Changing a nanobody against the RQC P-site tRNA stabilizing factor

The target was the RQC P-site tRNA stabilizing factor from the Terrabacteria group: MRLDRYLKVSRLIKRRSVAKEVADGGSIFVNGRVAKPSTEVKIGDELELKLGRNIIGVKVVLLLDHADVLQAEEMYEILYQESMTERRS

The starting nanobody, numbered sequentially along its chain, was: QVQLVESGGGSVQAGGSLRLSCAASGVTGIIKAMGWFRQAPGKQREFVAAIIWSSGNTYYADSVKGRFTITRDNAKNTMYLQMDSLKPEDTAVYYCNALIKLPSGKWVDYWGQGTQVTVSS

The two are predicted to dock like this:
């Protein structure tokens, strides 16, 4: 499944923080490699969404072509969520 | 070690049925989901069906919906794929997949070796 499709169906793009960070030039990584909208996503992949000051890691659980809100939540599990503001010098 | 053992593949005529099994052995953590993928010669691996282990919710690719049924046996850590009304287009190597959260908290995806399904007209 294309990464852009996965993010839309899973509603990860529609989350306020994710949508803002993508618009601000955030980066999306699949299994540690920079991804394109056309990058293939597979079950078990780790996605890292580097969205400005926020980093969200998810594990891909399902690849659905269509999902309502509840089904979309079953498509992934959040592995970690970090804020770069937590790093104080 | 977690191992996925697939069985039930084979050859059948169009319109026939097959039942695949995948048993997960050595599981010490929590199975989050199990599913089936398939790959035909010269094509990319594609999603077939999945089951969320805790909820029992099932999901299917459009191409198999209504013909294939995924089920599970929680006590045996085993999932099944009942394949009815088989078509030549279903010919592929079928792969079992399991997403497991280990006791350490680490997530690992496991894959079987694949089982051949051949549907002749």
């Amino acid at each position: 499944m294309r990464l852009d499709r996965y993010l839309k169906v899973s509603r990860l793009i529609k989350r306020r923080s994710v949508a803002k960070e993508v618009a601000d030039g955030g980066s999306i990584f699949v299994n540690g490699r920079v991804a394109k909208p056309s990058t293939e996503v597979k079950i078990g992949d780790e996605l890292e969404l580097k969205l400005g000051r926020n980093i969200i890691g998810v594990k891909v659980v399902l690849l659905l072509d269509h999902a309502d809100v509840l089904q979309a939540e079953e498509m992934y599990e959040i592995l970690y969520q970090e804020s770069m503001t937590e790093r104080r010098s | 070690q977690v191992q996925l053992v697939e069985s039930g593949g084979g050859s059948v005529q169009a319109g026939g049925s097959l039942r695949l099994s995948c048993a997960a052995s050595g599981v010490t953590g929590i199975i989050k989901a199990m599913g089936w993928f398939r790959q035909a010669p010269g094509k990319q691996r594609e999603f077939v069906a999945a089951i969320i282990w805790s909820s029992g919710n099932t999901y299917y690719a459009d191409s198999v919906k209504g013909r294939f049924t995924i089920t599970r046996d929680n006590a045996k850590n085993t999932m099944y794929l009942q394949m009815d009304s088989l078509k030549p287009e279903d010919t592929a190597v079928y792969y079992c997949n399991a997403l497991i959260k280990l006791p350490s908290g680490k997530w690992v995806d496991y894959w079987g070796q694949g089982t051949q399904v051949t549907v002749s007209s």

All structures and binding outcomes described here were computed, and none was measured.

1. The first mutant was A33T/S55A. In the starting nanobody, A33 in CDR1 grazed target V61, and S55 in CDR2 hydrogen-bonded to E74 on a target helix. The mutant was a far poorer predicted binder than the start, which remained the current lead. It had no reliable bound structure, possibly because alanine could not bond to E74 or because threonine put a hydroxyl beside nonpolar V61.

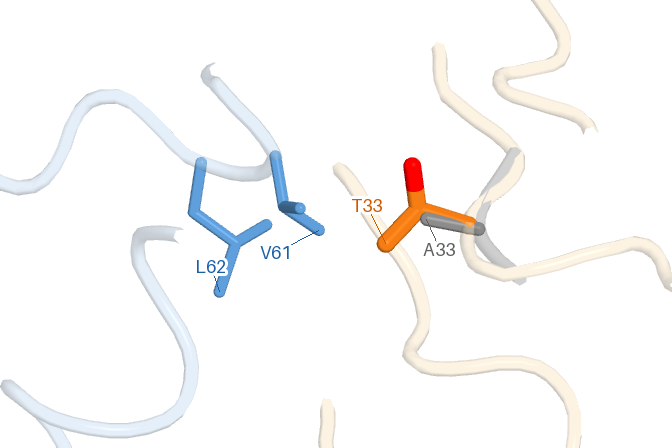
A33T is overlaid on the earlier pose near target V61 and L62, with the old side chain gray, the new one orange and target residues blue. In every panel, a dashed line is a polar contact in that particular model; a bond that most other predictions lack is treated as absent in the text.

2. Y59H/P103S came next. Y59 in CDR2 lay against target L62, L64 and Q71 and hydrogen-bonded to E74, while P103 in CDR3 made no lasting contact. This was a far better predicted binder and became the current lead. H59 kept the tyrosine's contacts and also packed against target E74. Binder F47 met target L64, binder L99 traded target K59 for I43, and binder D62 was no longer close to the like charge of target D65. The smaller ring probably let the surfaces settle together, although P103S may have contributed indirectly.

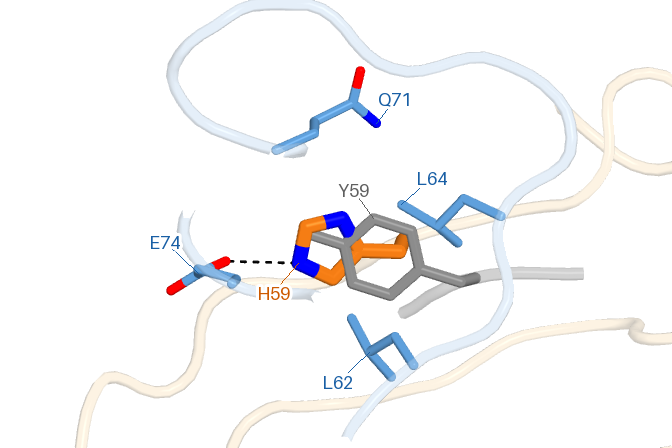
Y59H is shown with target L62, L64, Q71 and E74.

3. K32R/I52Y/L99F/W107Y altered all three CDRs. K32 in CDR1 formed a salt bridge with target E77, and I52 in CDR2 rested on target L62 and E74. In CDR3, L99 touched target I43 and V61, and W107 covered the target's strand residues K59, E77 and L79. The result was a much poorer predicted binder than the current lead, with no dependable placement. The new rings at 52 and 99 may have been too bulky, but no change was tested alone.

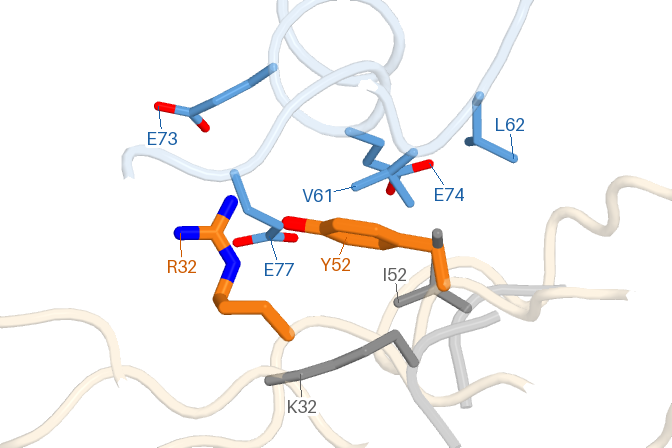
I52Y and K32R appear with target V61, L62, E73, E74 and E77.

4. A33D/L99S replaced two nonpolar residues: A33 brushed target V61, and L99 sat against target I43 and V61. A far poorer predicted binder resulted, and its position on the target was uncertain. Aspartate and serine interact well with water, so burying them against these hydrophobic loop residues was probably costly.

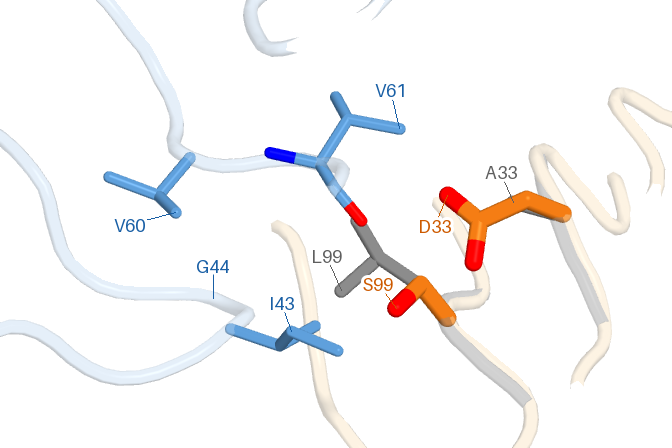
L99S and A33D are overlaid on the earlier pose beside target I43, G44, V60 and V61.

5. I52L/H59Y/K101R/W107Y restored the original tyrosine alongside three conservative changes. I52 touched target L62 and E74, H59 met those two plus L64 and Q71, and W107 spanned target K59, E77 and L79. K101 in CDR3 had no regular partner. The mutant proved a much poorer predicted binder, without a convincing complex. Undoing Y59H plausibly contributed, but the start had bound in the model with tyrosine, so the other changes probably mattered too.

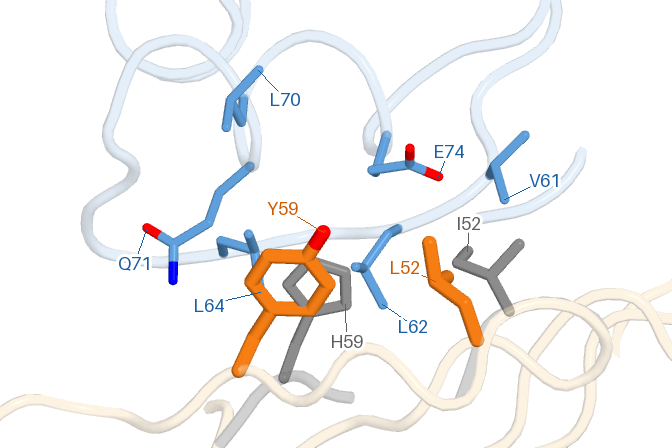
H59Y and I52L are seen among target V61, L62, L64, L70, Q71 and E74.

6. S55T/H59K changed two CDR2 residues that hydrogen-bonded to target E74. Compared with the current lead, it was a far poorer predicted binder, and no clear binding mode emerged. Lysine might seem a natural partner for glutamate, but its flexible chain may have been a poor substitute for a ring seated against target L62, L64 and Q71.

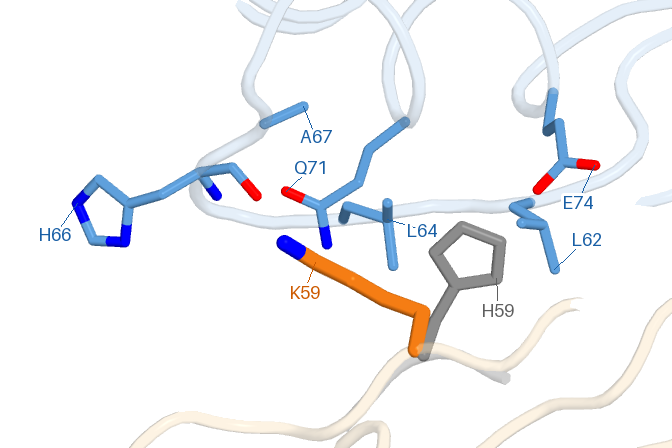
H59K is superimposed on the earlier pose with target L62, L64, H66, A67, Q71 and E74.

7. In I52N/L99Y, the isoleucine on target L62 and E74 became asparagine, and the leucine on target I43 and V61 became tyrosine. The pair made a much poorer predicted binder that could not be placed reliably. Asparagine offered less nonpolar surface, and tyrosine may have crowded the space that leucine had filled.

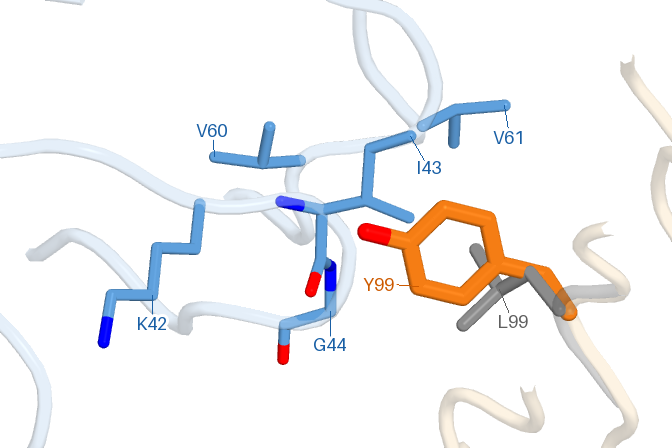
L99Y is laid onto the earlier pose near target K42, I43, G44, V60 and V61.

8. A50L/D109I put larger hydrophobic groups at two marginal contacts, A50 in CDR2 near target L62 and D109 in CDR3 near target I43. It was a far poorer predicted binder than the current lead. With no trustworthy complex the cause was unclear, though there may have been too little room for leucine at binder position 50.

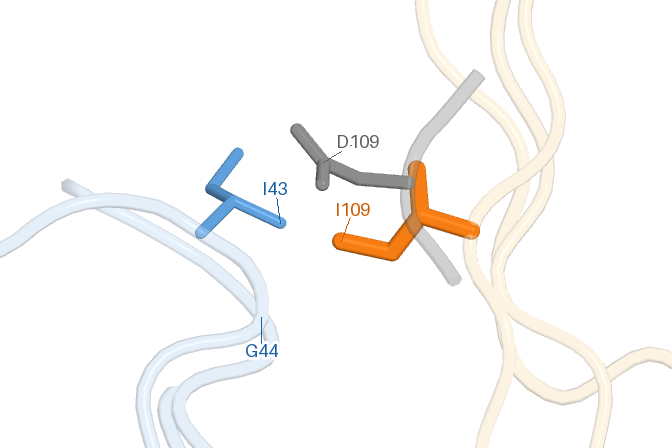
D109I is shown beside target I43 and G44.

9. K32R/I52R/L99I/W107D changed the lysine paired with target E77, the isoleucine on target L62 and E74, the leucine on target I43 and V61, and the tryptophan over target K59, E77 and L79. The combination gave a much poorer predicted binder with no settled orientation. W107D was a plausible cause, since it removed a broad ring and put negative charge near target E77, but any of the changes could have contributed.

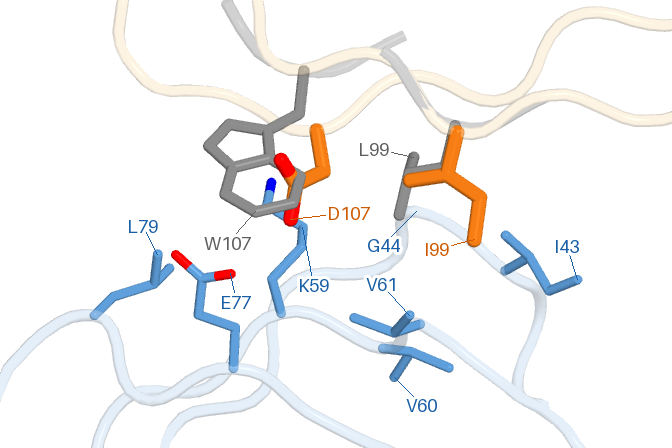
W107D and L99I are overlaid on the earlier pose with target I43, K59, V61, E77 and L79.

10. A33V/I52M/L102Y/D109Y followed. A33 and D109 only skimmed target V61 and I43, respectively, I52 lay on target L62 and E74, and L102 in CDR3 had no persistent contact. This mutant was a better predicted binder, and all four changes passed into the current lead. V33 now packed against target V61 and Y109 against target I43. M52 rested on target E74, Y102 stayed free, and binder K101 gained a salt bridge to target E77. Fuller coverage of the nonpolar residues and the added charge pair probably helped, though the credit could not be divided.

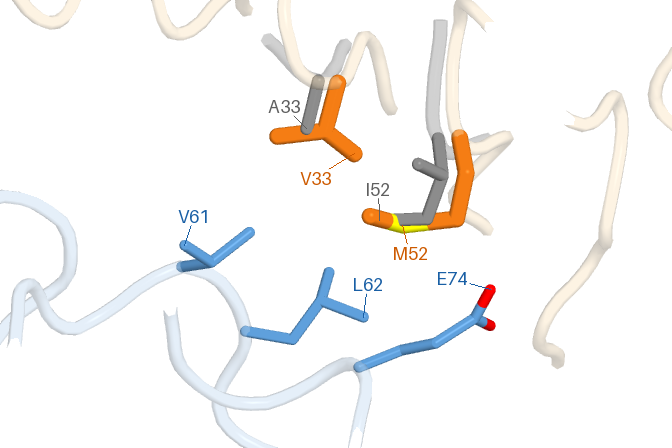
I52M and A33V appear with target V61, L62 and E74.

11. N57M/W107P replaced N57 in CDR2, which hydrogen-bonded to and leaned on target E74, and W107, which lay across target K59, E77 and L79. The outcome was a far poorer predicted binder whose bound structure was unresolved. Methionine could not donate the side-chain hydrogen bond, and proline may have bent CDR3 as well as leaving the target's strands uncovered.

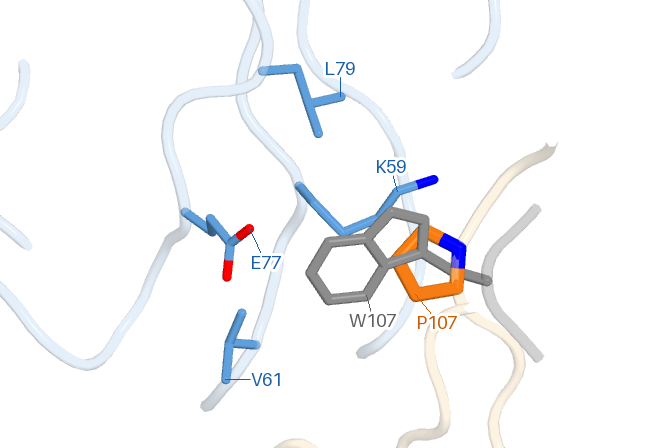
W107P is superimposed on the earlier pose near target K59, V61, E77 and L79.

12. S55N/Y109R changed S55, by then only lightly touching target E74, and Y109, which rested on target I43. Relative to the current lead this was a much poorer predicted binder, lacking a credible pose. Arginine may have suited the hydrophobic isoleucine less well than a ring did, particularly with positively charged target K42 next to it.

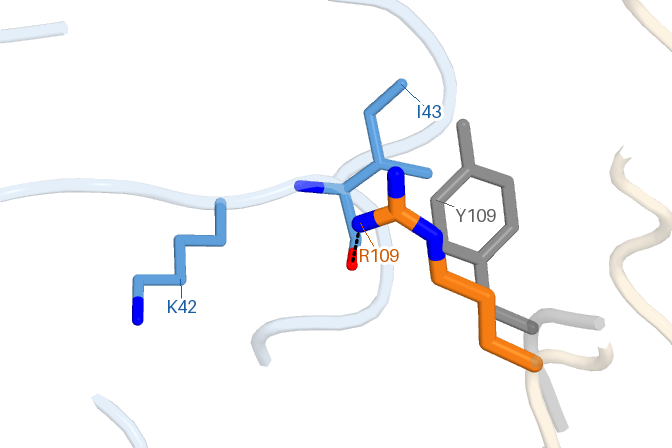
Y109R is shown with target K42 and I43.

13. H59Y/L99Y introduced two tyrosines. H59 now hydrogen-bonded to both Q71 and E74 of the target while packing against L62 and L64, and L99 still touched target I43 and V61. The mutant was a far poorer predicted binder, and its contacts could not be established. Each change had already appeared in a losing mutant, consistent with both sites preferring something smaller than tyrosine.

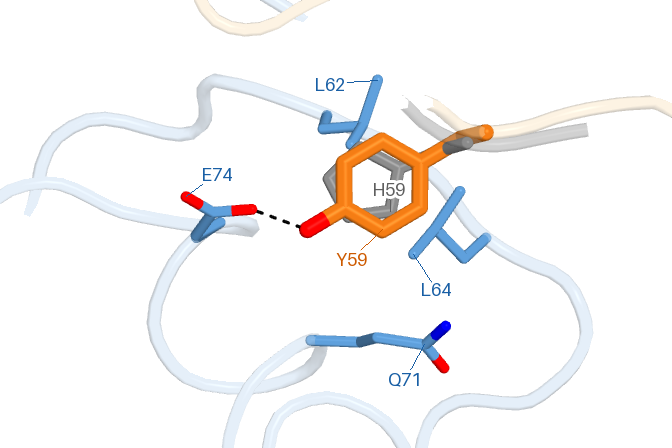
H59Y is seen with target L62, L64, Q71 and E74.

14. A50G/Y109R removed the methyl group that brushed target L62 and replaced the ring on target I43. A much poorer predicted binder emerged, with no well-defined complex. This second loss with Y109R added to the suspicion against arginine there, although glycine could also have loosened CDR2.

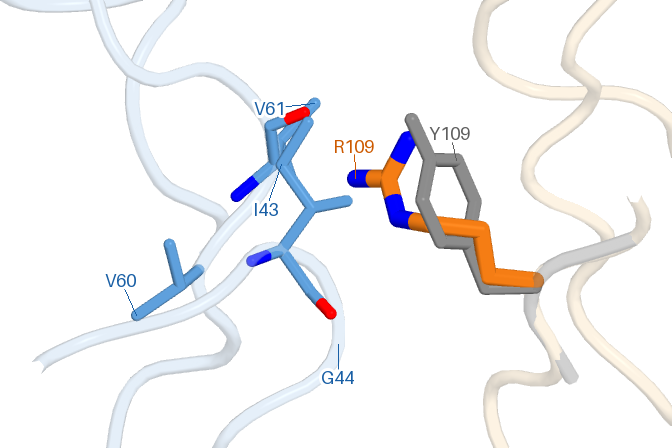
Y109R is laid onto the earlier pose beside target I43, G44, V60 and V61.

15. N57M/H59Q changed two hydrogen-bond partners of target E74, with H59 also bonding to target Q71. It turned out a far poorer predicted binder and found no reliable position. Glutamine can form hydrogen bonds but lacks histidine's flat ring, and methionine has no side-chain donor, so the hold on the target helix probably suffered.

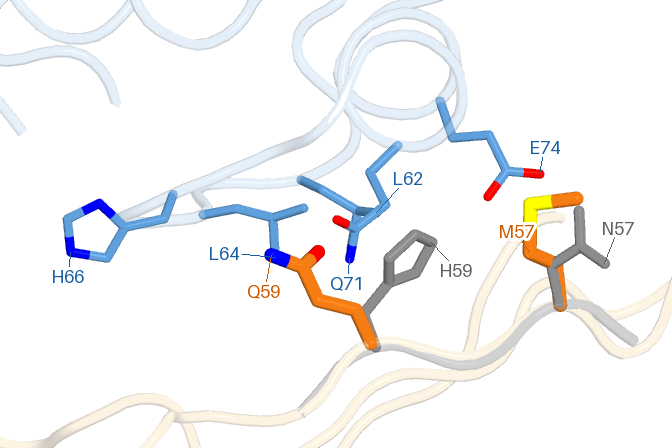
H59Q and N57M are overlaid on the earlier pose with target L62, L64, H66, Q71 and E74.

16. N97S/Y109F lay within CDR3, where N97 had no stable contact and Y109 sat on target I43. The pair gave a better predicted binder, which became the current lead. F109 still packed on target I43, and S97 made no lasting contact, so these contacts did not explain the gain. Losing the hydroxyl may have suited the nonpolar site, or serine may have helped the loop's shape.

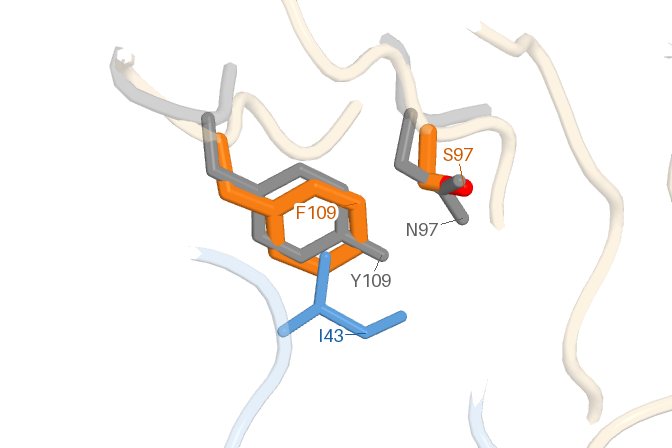
Y109F and N97S appear with target I43.

17. K32G/F109L removed the lysine that bridged to target E77 and exchanged the ring on target I43 for leucine. Against the current lead, it was a far poorer predicted binder. L109 still touched target I43, but G32 had no steady partner. Binder H59 also lost its hydrogen bond to target Q71, and binder L99 lost contact with target I43. The missing salt bridge was the likeliest cause, though the smaller residue at 109 may have shared in it.

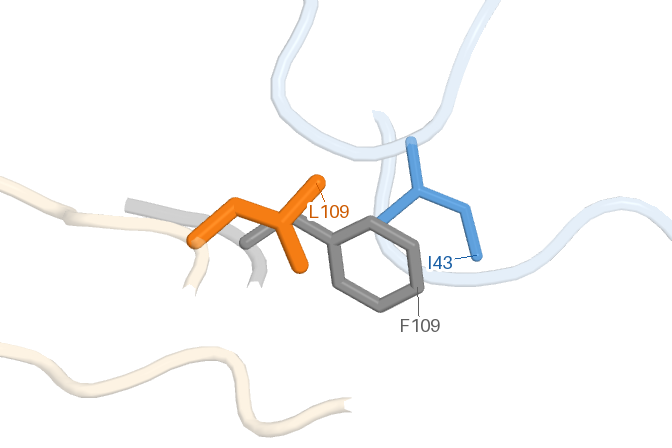
F109L is shown against target I43.

18. V33L/N57I/H59L/L99V put aliphatic residues at four contacts. V33 rested on target V61, L99 on target I43 and V61, N57 hydrogen-bonded to target E74, and H59 to target Q71 and E74. This was a much poorer predicted binder, with no dependable bound structure. The CDR2 changes probably left the target's polar groups short of partners, and the size changes at 33 and 99 may have spoiled the fit.

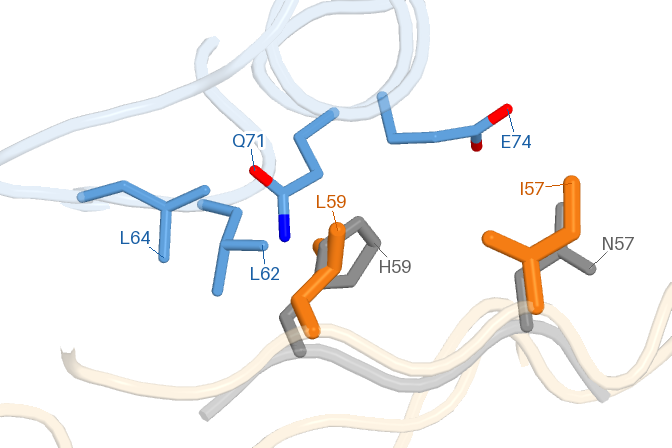
H59L and N57I are seen with target L62, L64, Q71 and E74.

The best design was mutant 16, a far better predicted binder than the start, with a confidently modelled interface. It carried A33V/I52M/Y59H/N97S/L102Y/P103S/D109F, and its sequence was: QVQLVESGGGSVQAGGSLRLSCAASGVTGIIKVMGWFRQAPGKQREFVAAIMWSSGNTHYADSVKGRFTITRDNAKNTMYLQMDSLKPEDTAVYYCSALIKYSSGKWVFYWGQGTQVTVSS

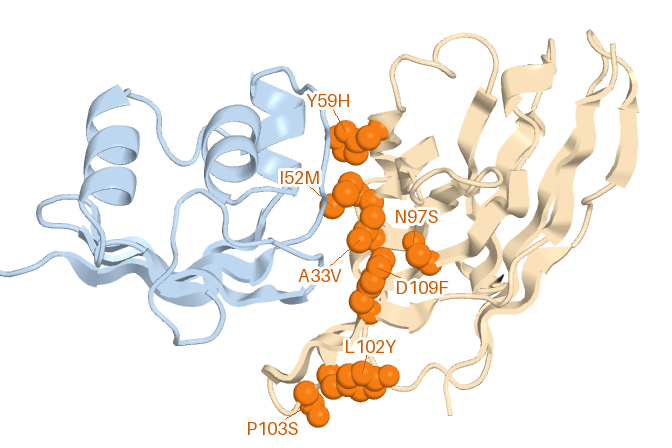
The whole final complex has the target in pale blue and the binder in pale orange, with side chains that differ from the start as orange spheres.

The predictions favored a binder that met the target's acidic residues with polar partners and covered the hydrophobic residues around them. At target E74, that meant hydrogen bonds from binder N57 and H59, with the compact histidine ring also bonding to target Q71 and lying against L62 and L64. Flexible binder M52 packed on target L62 and E74, while in the framework F47 touched target L64 and D62 hydrogen-bonded to target H66. At target E77, the favored arrangement was lysines at binder positions 32 and 101, with the broad ring of W107 across target K59, E77 and L79. Target I43 and V61 were best served by nonpolar side chains of fitting size: valine at binder position 33, leucine at 99 and phenylalanine at 109.

The predictions disfavored removing the partners of target E74 and E77, introducing charge against target I43 or V61, and replacing binder H59, L99 or W107, even with similar residues. Mutants that altered binder A50 or S55 also fared badly. Because every mutant combined changes, these preferences were inferred from patterns and were not established one residue at a time.